# Designing a nanobody against the protease Prp

The target is the ribosomal processing cysteine protease Prp from Bacillota.

Target sequence: MIEVIFKKNNKLIKFSSKGHANFNENGKDLICSAVSSIIIGGLNALQNKDSFVIKIKSGYVDVESLIDASEHDIIVFETIYIQLKTIEENYSKYLKVI

Starting nanobody, numbered sequentially rather than by an antibody scheme: QVQLQESGGGLVQAGGSLRLSCAASGRISGVYMMAWFRQTPGKEREFVAAISLKSGRVLYADSVKGRLTISRGNAKNTVSLQMNVLKPDDTAVYYCAAFERYGLYQYLYWGQGTQVTVSS

All structures and binding effects described here are computed predictions, not experimental measurements.

## Step 1. Position 106

The substitution Q106→D in CDR3 reduces predicted binding. Glutamine hydrogen-bonds to the backbone of target F52 and I54. The shorter aspartate bonds to I54 but loses F52 and the packing against I54. New contacts from binder R101 and Y105 apparently do not compensate, and the starting design remains the parent sequence.

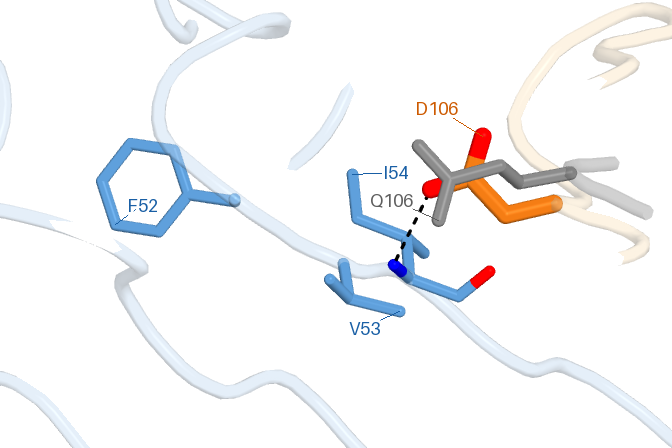
Q106→D beside target F52, V53 and I54, with the old side chain gray, the new one orange and target residues blue. Dashes in these pictures mark polar contacts in a single prediction; the description keeps to bonds found in a majority of the models.

## Step 2. Position 52

With S52→N in CDR2, computed binding goes up. Serine has no lasting contact, whereas the longer asparagine hydrogen-bonds to target D50. This bond probably outweighs the loss of binder Y32's packing against the same aspartate. N52 is carried forward.

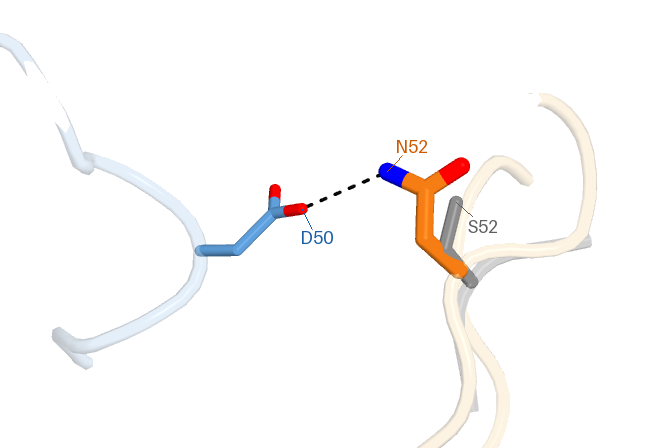
S52→N beside target D50.

## Step 3. Position 104

L104→Y in CDR3 ranks far lower. Leucine nestles among target I40, L43, N44, K49 and I56. Tyrosine hydrogen-bonds to N44 but packs only against I40 and N44, suggesting that its ring fits poorly. The salt bridge from binder R101 to target D50 also disappears. Leucine stays.

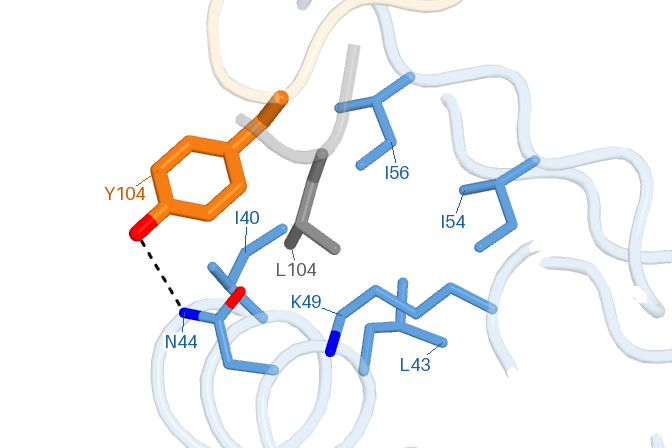
L104→Y among target I40, L43, N44, K49 and I56.

## Step 4. Positions 33, 102 and 105

M33→R/Y102→T/Y105→S increases predicted affinity. R33 preserves methionine's packing against target D50 and adds a hydrogen bond to its backbone, while S105 similarly adds a bond to the backbone of target I56. Position 102 makes no steady contact either way. Binder E44 gains a salt bridge to target K14, although binder N52 and L59 let go of D50.

The new bonds plausibly help, but no substitution can be credited alone. All three enter the parent sequence.

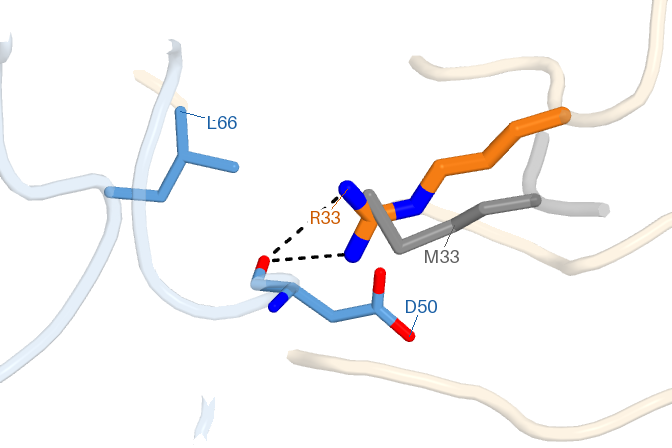
M33→R near target D50 and L66.

## Step 5. Positions 99, 105 and 108

The calculation strongly disfavors F99→W/S105→Y/L108→V. W99 presses against target V53, and V108 moves from V53 to K55. Y105 spreads over target I56, K57 and S58 but lacks serine's hydrogen bond. The nanobody shifts and its L104 loses target L43, so the larger rings may gain contact at the expense of overall fit. The set is discarded.

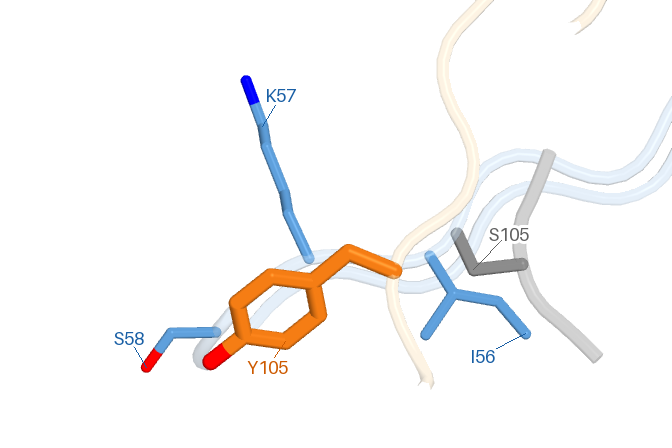
S105→Y beside target I56, K57 and S58, with the old binder laid onto the new pose.

## Step 6. Positions 99, 101 and 104

Computed binding goes down sharply with F99→Y/R101→G/L104→N, and the parent sequence stands. The variant cannot be placed reliably, so its contacts are unknown. Binder F99 and R101 only graze the target beforehand, which makes the loss of the well-packed L104 a plausible but unproven cause.

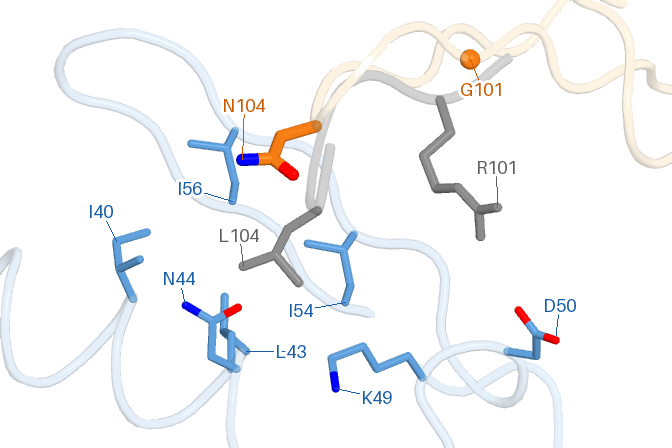
L104→N/R101→G laid onto the earlier pose, near target L43, N44, K49, D50 and I56.

## Step 7. Positions 33, 99 and 104

R33→K/F99→A/L104→I greatly reduces predicted binding and is not kept. No dependable complex emerges to explain why. Lysine preserves charge and isoleucine preserves hydrophobicity, but both alter the shape of a contacting side chain, while alanine removes the ring near target V53.

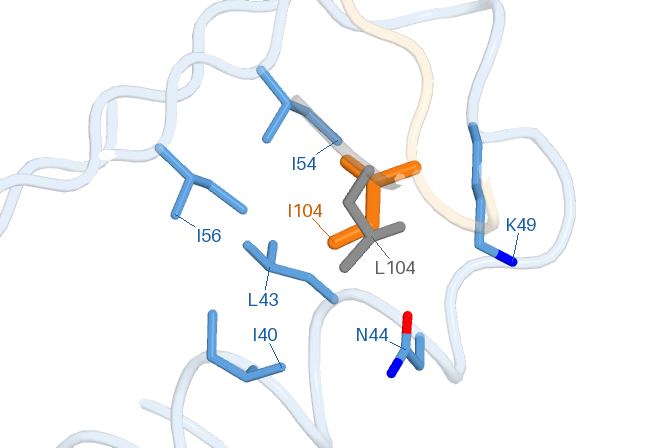
L104→I among target L43, N44, K49 and I56.

## Step 8. Positions 32, 33 and 105

After Y32→N/R33→K/S105→N, predicted binding is essentially unchanged. K33 and N105 preserve the hydrogen bonds to the backbone of target D50 and I56, respectively, and N32 merely brushes D50. Gains and losses elsewhere seem to cancel, with binder L59, for example, trading target I67 for D50. Lysine is thus tolerated at 33 in this setting, but the parent sequence is retained.

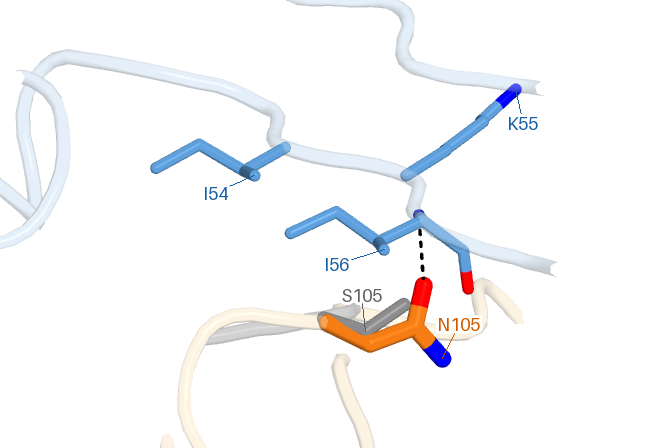
S105→N beside target I54, K55 and I56.

## Step 9. Positions 57, 101 and 106

R57→L/R101→K/Q106→D ranks higher and becomes the parent sequence. L57 rests against target D50, where arginine made no steady contact, and K101 gives up a faint contact there. D106 loses target V53 but keeps the bonds to the I54 backbone. Binder N52 and L59 return to D50, and binder R33 adds a bond to the backbone of target F52.

Q106→D was disfavored alone in step 1. Its cost may now be absent, or outweighed by the closer fit around D50.

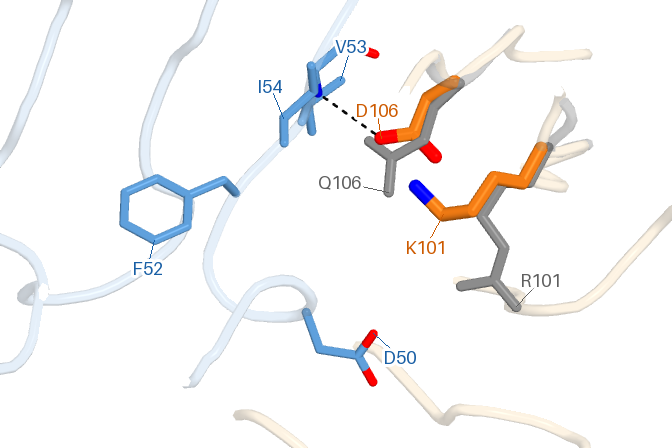
Q106→D/R101→K near target D50, F52, V53 and I54.

## Step 10. Positions 52, 59 and 99

Predicted affinity decreases steeply with N52→H/L59→I/F99→L, so none is adopted. In the parent sequence, N52 bonds to target D50, L59 spans target D50 and I67, and F99 lies against target V53. Reshaping all three may disrupt that fit, but the variant's placement is too uncertain to tell.

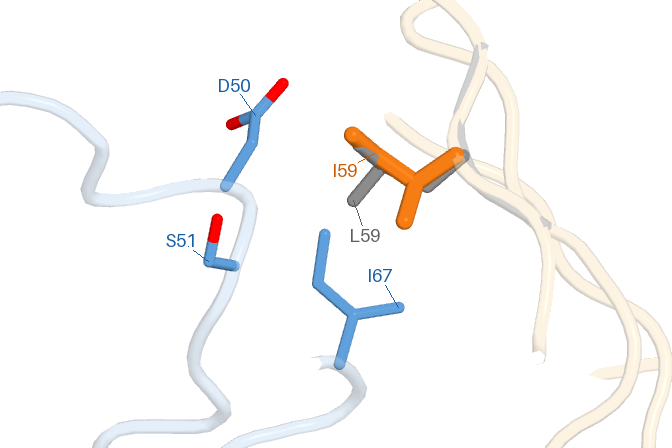
L59→I laid onto the earlier pose, near target D50, S51 and I67.

## Step 11. Positions 32, 33 and 104

Y32→D/R33→N/L104→T is strongly disfavored by the calculation and is dropped. Without a trustworthy pose, only chemistry suggests reasons. The set removes a positive charge and adds a negative one near the acidic target D50, and threonine offers less nonpolar surface than leucine.

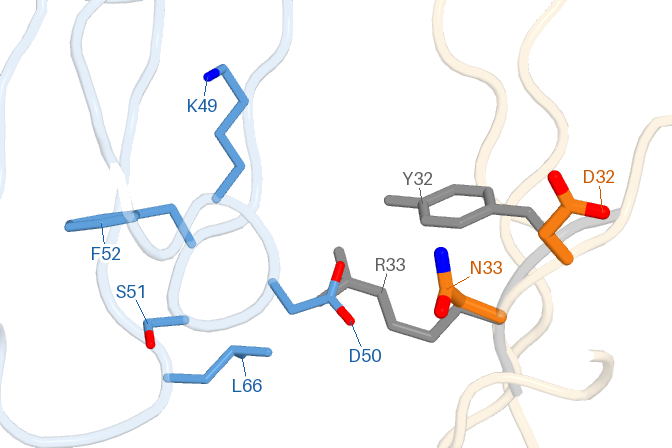
R33→N/Y32→D laid onto the earlier pose, near target K49, D50, S51 and F52.

## Step 12. Positions 33, 99 and 105

With R33→L/F99→L/S105→D, the design ranks far lower, leaving the parent sequence in place. The new contacts cannot be assigned with confidence. A leucine side chain cannot, however, reproduce R33's hydrogen bonds to the backbone of target D50 and F52, which may contribute.

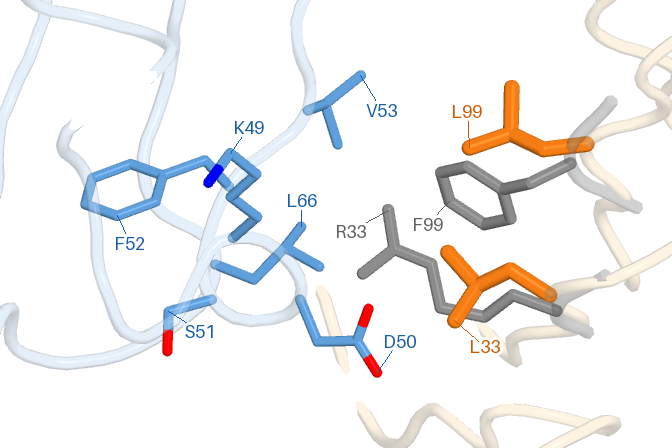
R33→L/F99→L laid onto the earlier pose, near target D50, F52 and V53.

## Step 13. Positions 52, 105 and 108

N52→Y/S105→Q/L108→M sends computed binding far down and is set aside. Binder N52 and S105 are compact hydrogen-bonding partners for target D50 and I56, while L108 barely reaches the target. Larger replacements might crowd those bonds, although no reliable pose is available to confirm this.

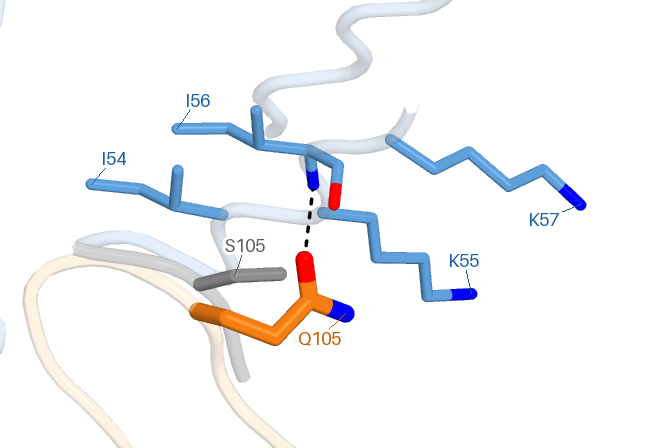
S105→Q beside target I54, K55, I56 and K57.

## Step 14. Positions 57, 59 and 104

Predicted binding is reduced by L57→I/L59→F/L104→M. I57 loses target D50, F59 keeps leucine's partners, and M104 holds target L43, N44 and I56 but loses K49. All the replacements are hydrophobic, so side-chain shape probably accounts for the difference. The leucines remain.

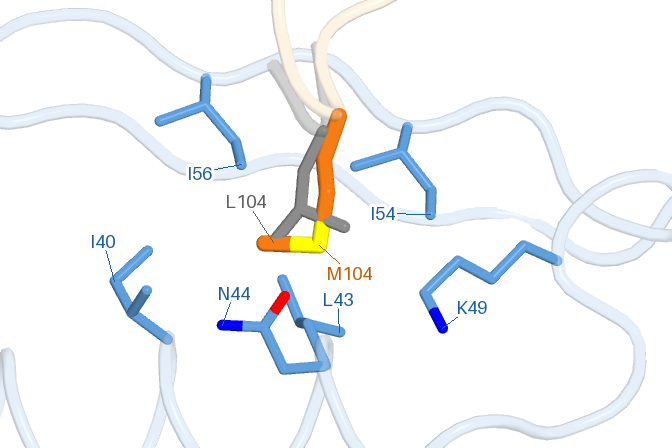
L104→M among target L43, N44, K49 and I56.

## Step 15. Positions 32, 59 and 105

Y32→H/L59→F/S105→V ranks lower and is not carried forward. H32 loses a marginal contact, and F59 adds target S51 while binder L57 loses target D50. V105 still touches target I56, but has no hydroxyl to bond to its backbone. That missing bond or the lost L57 contact could explain the decline.

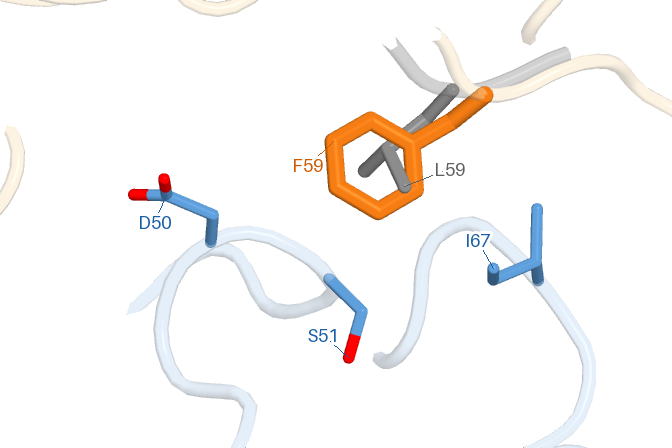
L59→F beside target D50, S51 and I67.

## Step 16. Positions 33, 59 and 108

For R33→N/L59→A/L108→F, predicted affinity decreases greatly, and the parent sequence is kept. The binding geometry is unresolved. Shortening both R33 and L59 would be expected to weaken contact with target D50, F52 and I67, but an effect of F108 cannot be excluded.

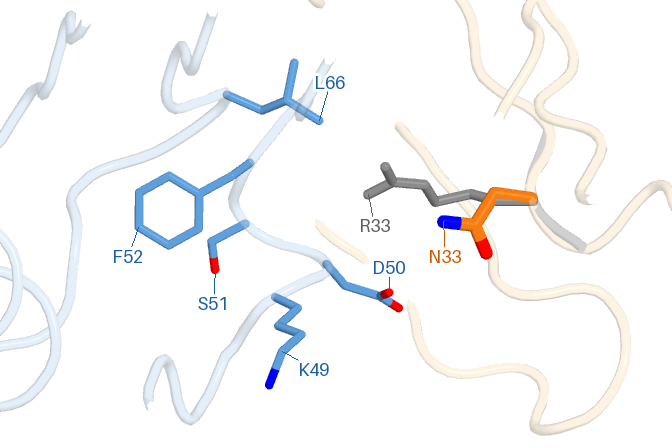
R33→N laid onto the earlier pose, near target D50, S51 and F52.

## Step 17. Position 104

Computed binding goes down with L104→S. Whereas leucine packs against target L43, N44, K49 and I56, serine only skims I54 and I56. The small polar side chain probably leaves this patch underfilled, and a new contact between binder S105 and target K55 does not appear to compensate. L104 is retained.

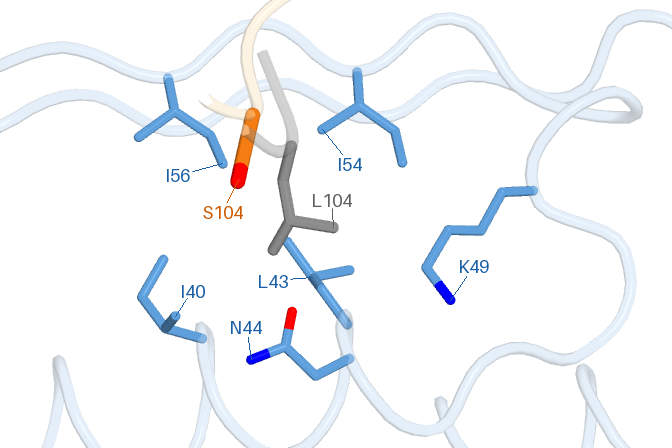
L104→S among target L43, N44, K49, I54 and I56.

## The final design and what Prp wants from a binder

The best design is the one from step 9, which ranks far higher than the start and has a confidently predicted interface. It carries M33→R/S52→N/R57→L/R101→K/Y102→T/Y105→S/Q106→D.

Final sequence: QVQLQESGGGLVQAGGSLRLSCAASGRISGVYRMAWFRQTPGKEREFVAAINLKSGLVLYADSVKGRLTISRGNAKNTVSLQMNVLKPDDTAVYYCAAFEKTGLSDYLYWGQGTQVTVSS

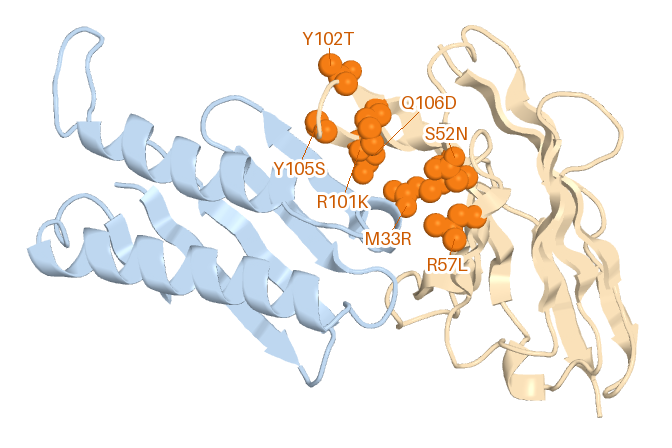
The final complex, with the target pale blue, the binder pale orange and side chains that differ from the start as orange spheres.

The predictions favor leucine at binder position 104, against target L43, N44, K49 and I56. Tyrosine and serine each rank lower alone, as does every combination that replaces it.

Around target D50, they favor a long, positive hydrogen-bond donor at binder position 33, asparagine at 52 and leucines at 57 and 59. Only the benefit of N52 is isolated.

Along the target strand, they favor hydrogen bonds to the backbone, from serine or asparagine at binder position 105 to I56, and from position 106 to I54. Binder F99 covers target V53, while the unvaried framework residues F37 and F47 cover the hydrophobic patch at target L66 and I67.

On these predictions, the substitutions to avoid are those that reshape L104, remove the charge at 33 or sacrifice the hydrogen bond at 105. Replacing L59 or F99 also looks risky, although the evidence for every warning except L104 comes from combined substitutions.